The target was an endoribonuclease L-PSP family protein from Betaproteobacteria, possibly a single domain of it.

Target sequence: MDILLPPGWVRPRGYSNGVAASGRTVCVSGMIGWDGQGKFHTADFAGQVRQALLNVVAVLAEADARPEHIVRMTWYVLDKKEYVAAYKQIGAAYRDIIGSHFPAMTAVQVAGLIEDEARVEIEVTAIVPG

Starting nanobody (numbered sequentially, not by an antibody scheme): QVQLVESGGGLVQPGGSLRLSCAASRSNIKDLDFGWYRQAPGKERESVASHYGGDLTTYADSVKGRFTISRDNAKNTVYLQMNSLKPEDTAVYYCTTEGMWGEPDSWGQGTQVTVSS

A model of the two together, with the target as the first chain:
Amino acid sequence: MDILLPPGWVRPRGYSNGVAASGRTVCVSGMIGWDGQGKFHTADFAGQVRQALLNVVAVLAEADARPEHIVRMTWYVLDKKEYVAAYKQIGAAYRDIIGSHFPAMTAVQVAGLIEDEARVEIEVTAIVPG
Amino acid sequence: QVQLVESGGGLVQPGGSLRLSCAASRSNIKDLDFGWYRQAPGKERESVASHYGGDLTTYADSVKGRFTISRDNAKNTVYLQMNSLKPEDTAVYYCTTEGMWGEPDSWGQGTQVTVSS
Repeated sequence: MDILLPPGWVRPRGYSNGVAASGRTVCVSGMIGWDGQGKFHTADFAGQVRQALLNVVAVLAEADARPEHIVRMTWYVLDKKEYVAAYKQIGAAYRDIIGSHFPAMTAVQVAGLIEDEARVEIEVTAIVPG
Repeated sequence: QVQLVESGGGLVQPGGSLRLSCAASRSNIKDLDFGWYRQAPGKERESVASHYGGDLTTYADSVKGRFTISRDNAKNTVYLQMNSLKPEDTAVYYCTTEGMWGEPDSWGQGTQVTVSS
């Protein structure tokens, strides 16, 4: 996969401005911080992030995809201040579960998530070569 | 590549105050995020405070209400105001630049803070 950076632009830290790849497209639904049976085990924001990332990896595995195949990741959060306050915890969870792979990313605050207990939703697209 | 130099450490009594400075060169700090880390003897480095764009700041629970991170873009300098110091705050303090989710990138050499009677 190709990491995209226009000439003269400042290199981003911890994400990519763009990614280009060829292969089989794997789309993962927005994952929230519940288990595979739809049950929440924590109200803690960072804890929900950890579970949502584990859910992403579990779904990718069903297509023989791994975290390094992720080309796009979108974060929907209820509270921007909560997200920033948990930065270090989010980074730790990300390194543990995804690793040192930083795809094209978006993070935005939204007015609501459909599940009442959800504090974050993570949507992923991966491309598996060949 | 940014160069970071910390200063302002020293010996202080419990309950006292210190202000650490982190002078940056070779880059304009207005375009960067910063943090302070500390490392006590025999312990891993830990995040103390971070300053992100839009005046968003975060603090470790152990220092909330006592420490304040700030920046002065005109002087290209980041500060850590440390009040109500405790012996547990004794450590080498490092200034860093931070990337996504506050990952430290560039490090200064550190400045010693010792809180002791």

Nothing was measured in a laboratory: all structures and outcomes were computed predictions.

## Candidate 1: G53K

The model suggested that G53K left affinity for the target higher than before. Binder position 53 lay in CDR2, and neither the glycine nor the lysine kept a steady hold on the target, so the contacts did not explain the gain. Replacing a flexible glycine may have steadied the loop. This variant became the baseline, the best design so far and the parent of the next candidate.

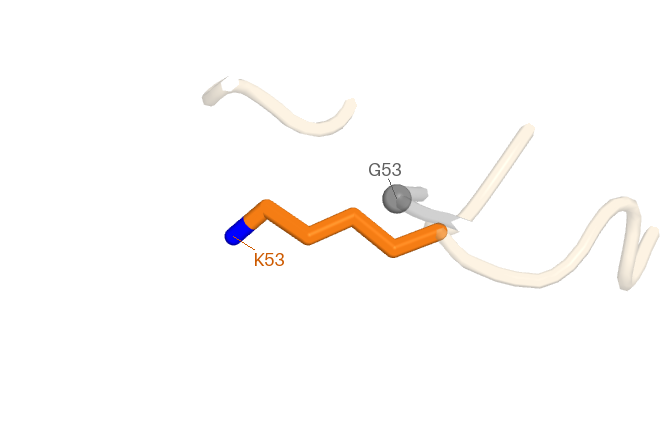
Close-up of G53K, with no target residue near enough to draw; close-ups show old side chains in gray, new ones in orange and target residues in blue. Dashes in these pictures mark polar contacts in a single prediction; the text follows the consensus of the predictions, so the two can differ.

## Candidate 2: W101S+G102W

The W101S+G102W variant was predicted to bind far less avidly than the baseline. In the binder's CDR3, Trp101 had nestled among target Trp75, Tyr87, Ile90, Gly91, Tyr94 and Met105 and hydrogen-bonded to Tyr83, while the backbone of Gly102 had bonded to target Lys88. The variant could not be placed reliably on the target. Serine probably left a largely hydrophobic pocket empty, and tryptophan may not have fitted in glycine's place, but the two effects could not be separated. Both mutations were discarded.

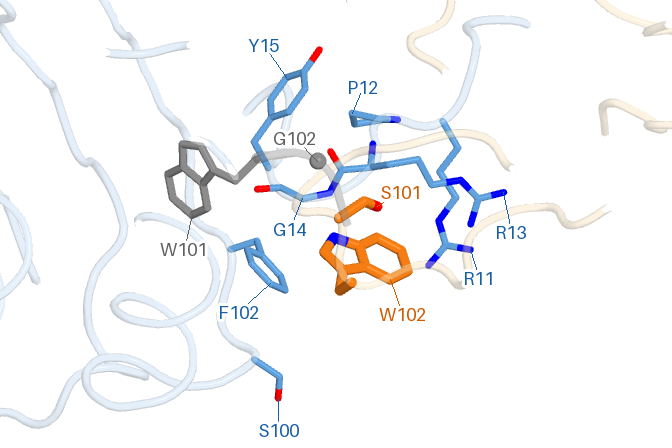
W101S+G102W laid onto the baseline's pose, near target Arg11 to Tyr15, Ser100 and Phe102.

## Candidate 3: L56V

L56V gave a better predicted binder. Leu56, in the binder's CDR2, had rested against Lys81 and Val84 on a helical stretch of the target. Valine kept both contacts and added Ala85. Its shorter, branched side chain probably sat more snugly against these small nonpolar residues and the hydrocarbon stem of the lysine. L56V joined the baseline.

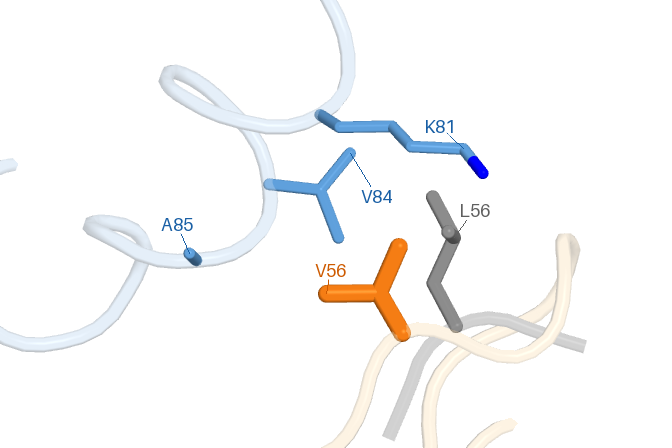
L56V beside target Lys81, Val84 and Ala85.

## Candidate 4: D33P

When introduced into this binder, D33P severely impaired predicted binding. Asp33, in CDR1, had only grazed target Tyr87, yet with proline the model found no dependable binding arrangement. So slight a contact hardly explained the loss. Proline restricts the backbone and lacks an amide hydrogen, so it may have distorted the binder itself. Asp33 stayed.

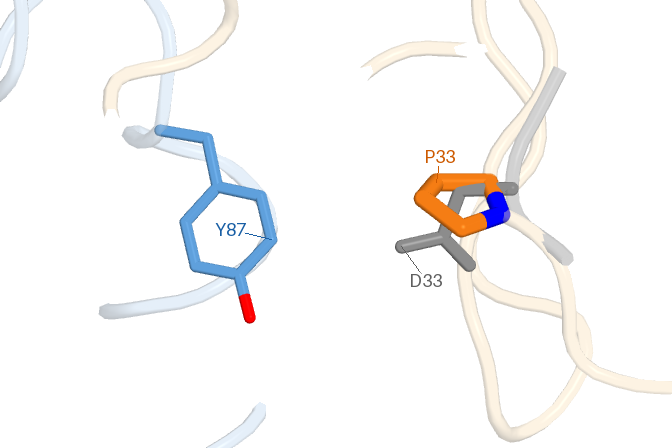
D33P laid onto the baseline's pose, near target Tyr87.

## Candidate 5: V56A

The modelled interaction between the target and the V56A variant suffered greatly. Where binder Val56 had met target Lys81, Val84 and Ala85, alanine merely brushed Val84. A backbone hydrogen bond appeared between binder Met100 and target Arg13 but did not compensate. Shortening leucine to valine had helped, whereas a lone methyl group was apparently too small to cover the patch. Val56 was retained.

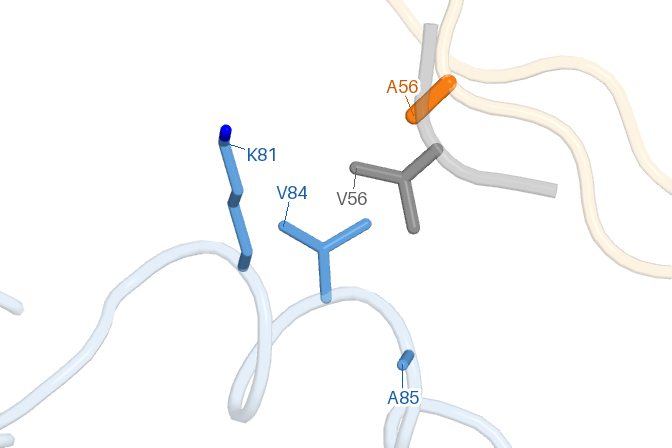
V56A beside target Lys81, Val84 and Ala85.

## Candidate 6: T58V+T97K

With T58V+T97K, binding to the target was predicted to be better. In the binder's CDR2, Thr58 and its replacement both leaned on target Ala85. Valine has much the same shape as threonine, with a methyl in place of the hydroxyl, which plausibly suited this nonpolar neighbour. Position 97, in CDR3, had no lasting target contact in either the baseline or the variant. Neither mutation could be credited alone, and both entered the baseline.

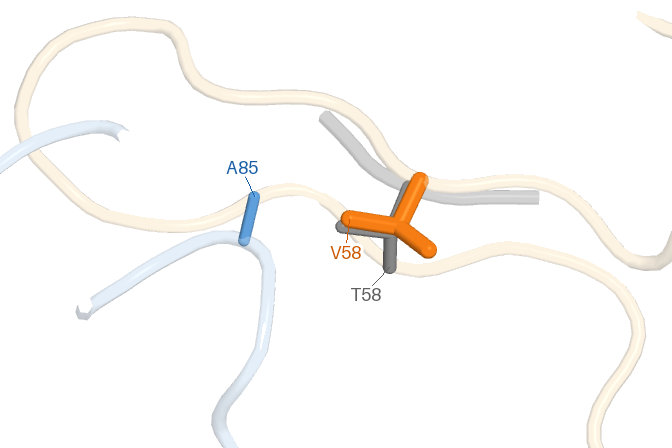
T58V beside target Ala85.

## Candidate 7: V58D

The model suggested that V58D lowered affinity for the target. Binder Val58 had sat against target Ala85, which aspartate scarcely reached. A carboxylate is costly to strip of water, and an alanine methyl offers nothing in return, so this spot seemed to prefer an uncharged partner. The baseline kept valine.

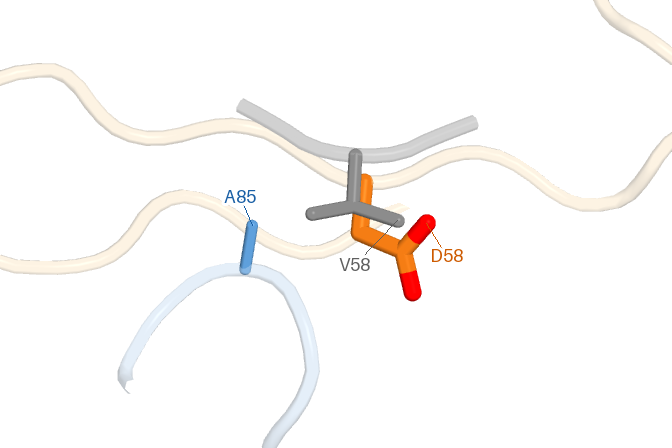
V58D beside target Ala85.

## Candidate 8: D33E+Y52I

The D33E+Y52I variant was expected to bind far less avidly than the baseline. Binder Tyr52, in CDR2, had lain against target Val84 and Tyr87, and binder Asp33 had been at the fringe of Tyr87. No trustworthy complex emerged for the variant. Isoleucine may have been a poor substitute for a flat ring, or the longer glutamate may have disturbed its surroundings. Neither mutation was kept.

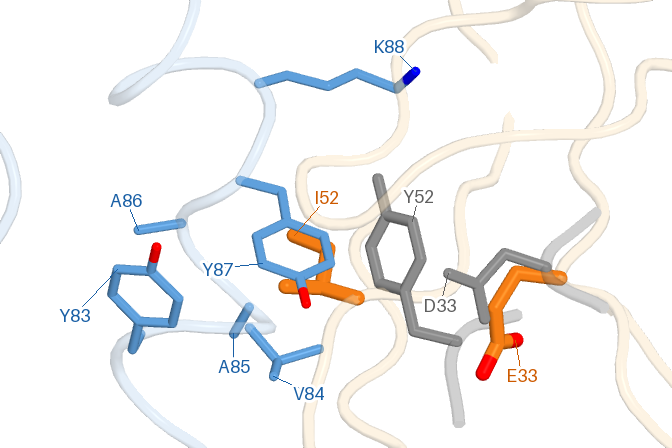
D33E+Y52I laid onto the baseline's pose, near target Tyr83 to Lys88.

## Candidate 9: L32Y+G54L

L32Y+G54L made a better binder in the prediction. Binder position 32, in CDR1, formed no steady target contact before or after. In CDR2, Gly54 had only skimmed target Lys81, whereas leucine settled against both Lys80 and Lys81, and binder Lys53 now met target Val84. Lysine is charged only at its tip, and its long stem can serve as a hydrophobic surface. That made Leu54 a plausible source of the gain, although it was not tested alone. Both mutations were carried forward.

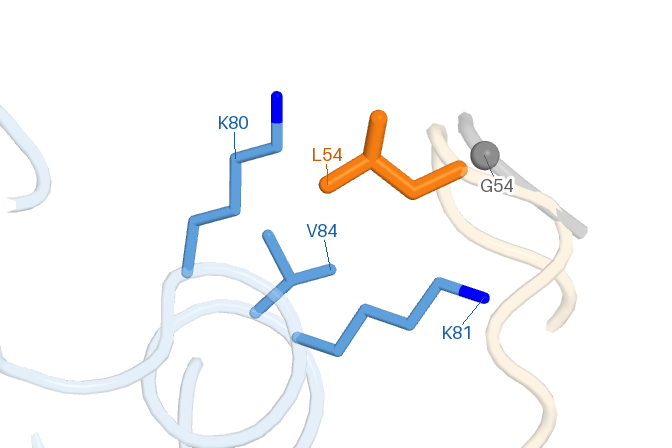
G54L beside target Lys80, Lys81 and Val84.

## Candidate 10: M100Y

Introducing M100Y had essentially no effect on predicted binding. Met100, in the binder's CDR3, had touched Gly14 in a target loop. Tyrosine kept that contact and also reached target Arg13 and Phe102. This region evidently had room for a ring, but the broader contact brought no computed advantage, so methionine remained.

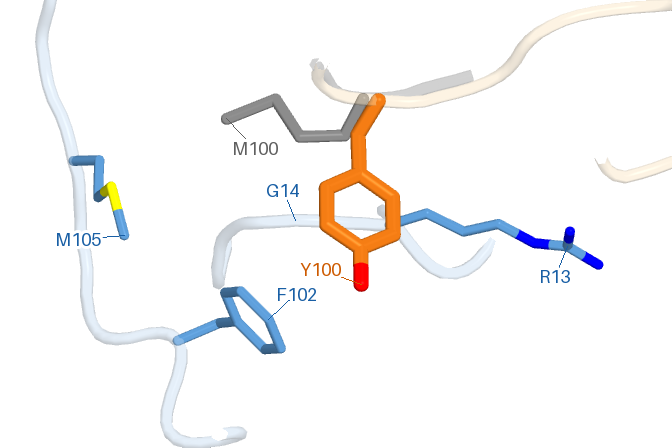
M100Y among target Arg13, Gly14, Phe102 and Met105.

## Candidate 11: Y52A

The predicted interaction between the target and the Y52A variant suffered. The ring of binder Tyr52 had covered target Val84 and Tyr87, while alanine lost Tyr87 and only just reached Val84. Because this mutation came alone, it indicated that the tyrosine side chain contributed, probably by burying nonpolar surface. It was not adopted.

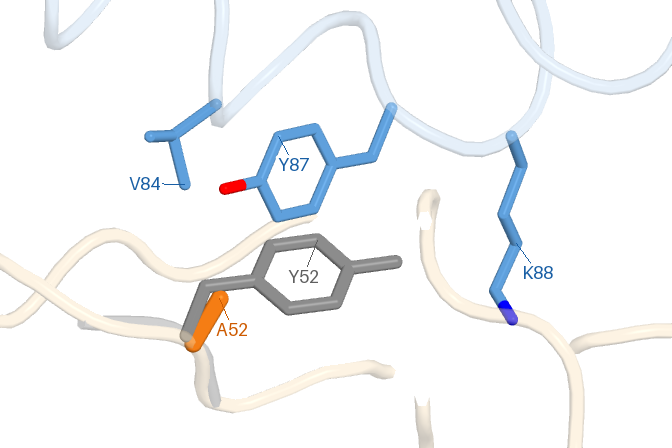
Y52A beside target Val84, Tyr87 and Lys88.

## Candidate 12: Y52F+K53E

With Y52F+K53E, predicted binding was comparable to the baseline's. Binder Phe52 preserved the contacts with target Val84 and Tyr87 and added Lys88. Binder Lys53 had by now been touching Val84 and hydrogen-bonding to Tyr87; glutamate did both and also lay against Tyr87. Elsewhere, binder Met100 reached target Met105.

Unless opposing effects cancelled, the ring mattered more than the hydroxyl at 52, and reach and hydrogen bonding mattered more than the sign of the charge at 53. The baseline was unchanged.

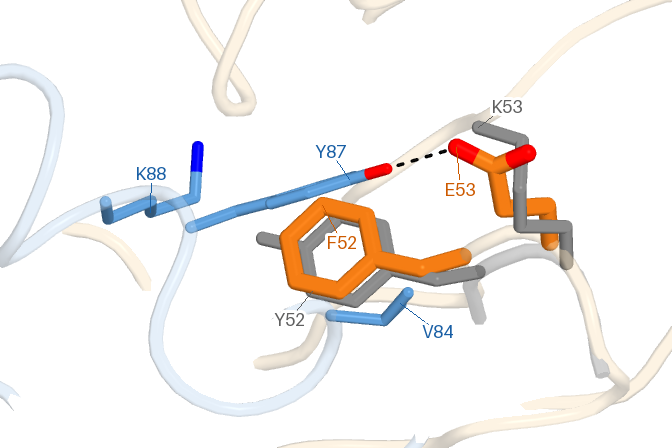
Y52F+K53E beside target Val84, Tyr87 and Lys88.

## Candidate 13: V56D+G102L

The model suggested that V56D+G102L left affinity far lower than before. Binder Val56 had covered target Lys81, Val84 and Ala85, and binder Gly102 had made its backbone hydrogen bond to Lys88. The variant's position on the target was too uncertain to assign new contacts. Aspartate brought charge to a mostly nonpolar patch, and leucine brought bulk where the backbone approached the target closely. Either could have been responsible, and both were dropped.

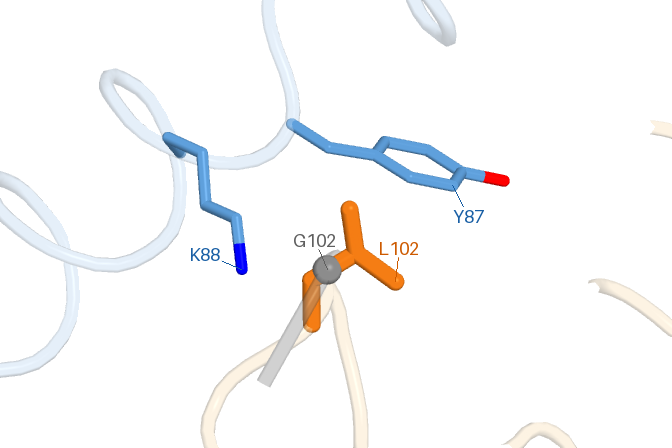
G102L near target Tyr87 and Lys88.

## Candidate 14: K53V+L54D

The K53V+L54D variant was predicted to bind much less avidly than the baseline. At binder position 53, valine still met target Val84 but could not reproduce lysine's hydrogen bond to Tyr87. At 54, aspartate exchanged leucine's packing against target Lys80 and Lys81 for a salt bridge with Lys80. Ion pairs at a protein surface compete with water, and this one apparently did not repay the combined losses. The pair was set aside.

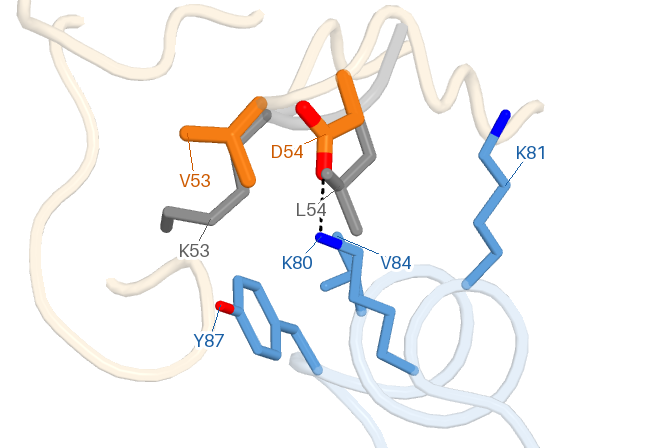
K53V+L54D beside target Lys80, Lys81, Val84 and Tyr87.

## Candidate 15: V56H

V56H produced a much worse predicted binder. Histidine at binder position 56 kept valine's contacts with target Val84 and Ala85 but lost Lys81, and binder Leu54 lost Lys81 too. The larger, more polar ring may have shifted CDR2 away from that part of the helix. Val56 stayed in place.

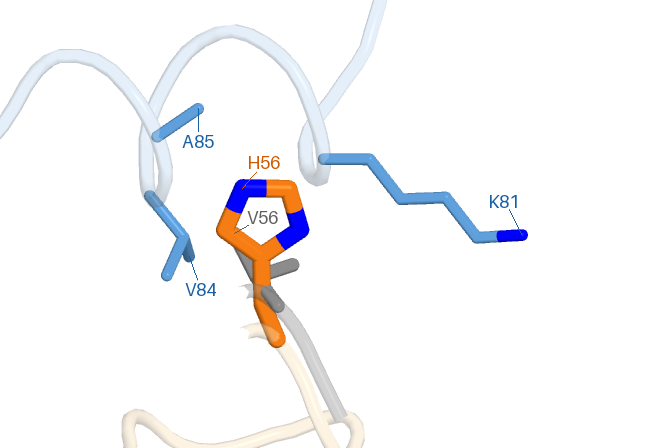
V56H beside target Lys81, Val84 and Ala85.

## Candidate 16: K53P+M100L

When introduced together, K53P+M100L impaired predicted binding. Proline at binder position 53 lost the hydrogen bond to target Tyr87 and had only glancing contact with it and Val84. Binder Leu100 kept methionine's contact with target Gly14 and added Phe102, while binder Lys97 came close to target Arg13, a like charge. The weakened CDR2 contacts and this repulsion were both plausible causes, and neither mutation was retained.

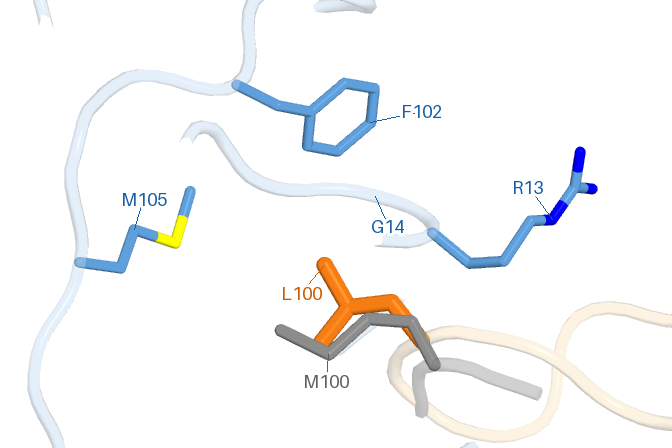
M100L among target Arg13, Gly14, Phe102 and Met105.

## The resulting design

The best design overall was candidate 9, carrying L32Y+G53K+G54L+L56V+T58V+T97K. It was predicted to bind far better than the starting nanobody, with a confidently modelled interface.

Final sequence: QVQLVESGGGLVQPGGSLRLSCAASRSNIKDYDFGWYRQAPGKERESVASHYKLDVTVYADSVKGRFTISRDNAKNTVYLQMNSLKPEDTAVYYCTKEGMWGEPDSWGQGTQVTVSS

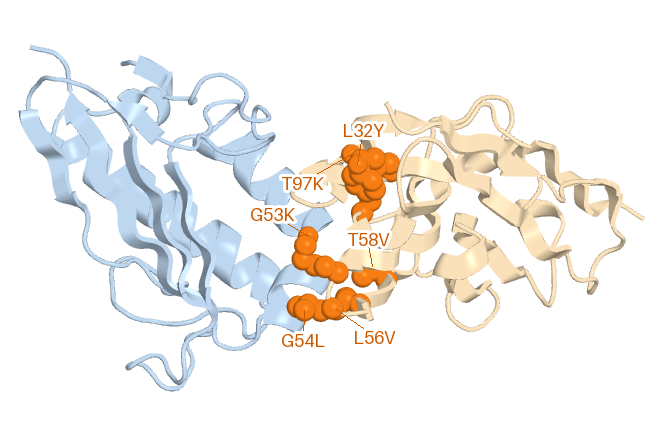
The whole final complex, with the target in pale blue, the binder in pale orange and side chains that differ from the start as orange spheres.

## What the target wanted

The predictions favored close nonpolar coverage of the target's helical surface by CDR2. Binder position 56, facing Lys81, Val84 and Ala85, did best with a compact aliphatic side chain: valine surpassed leucine, while alanine and histidine fell far short. Valine at 58 suited Ala85, and leucine at 54 lay along Lys80 and Lys81. Position 52 appeared to need an aromatic ring against Val84 and Tyr87, and 53 a long side chain able to hydrogen-bond to Tyr87.

In CDR3, the favored designs kept Trp101 in its pocket of aromatic and nonpolar target residues, with glycine beside it at 102, though neither was mutated alone. Position 100 accepted methionine or tyrosine. In the final model, target Lys88 was held by a salt bridge from binder Glu98, hydrogen bonds from framework Tyr37 and the Gly102 backbone, and contact with framework Ser47. Binder Glu103 paired with target Arg95. The two salt bridges and the framework contacts were never tested by mutation.

The predictions argued against proline at 33, alanine at 52 or 56, histidine at 56 and aspartate at 58. Paired mutations also cautioned against bulk at 102, valine or proline at 53, and aspartate at 54 or 56. Despite the nearby target lysines, the favored choice at 54, 56 and 58 was a well-fitted hydrophobic side chain rather than a negative charge.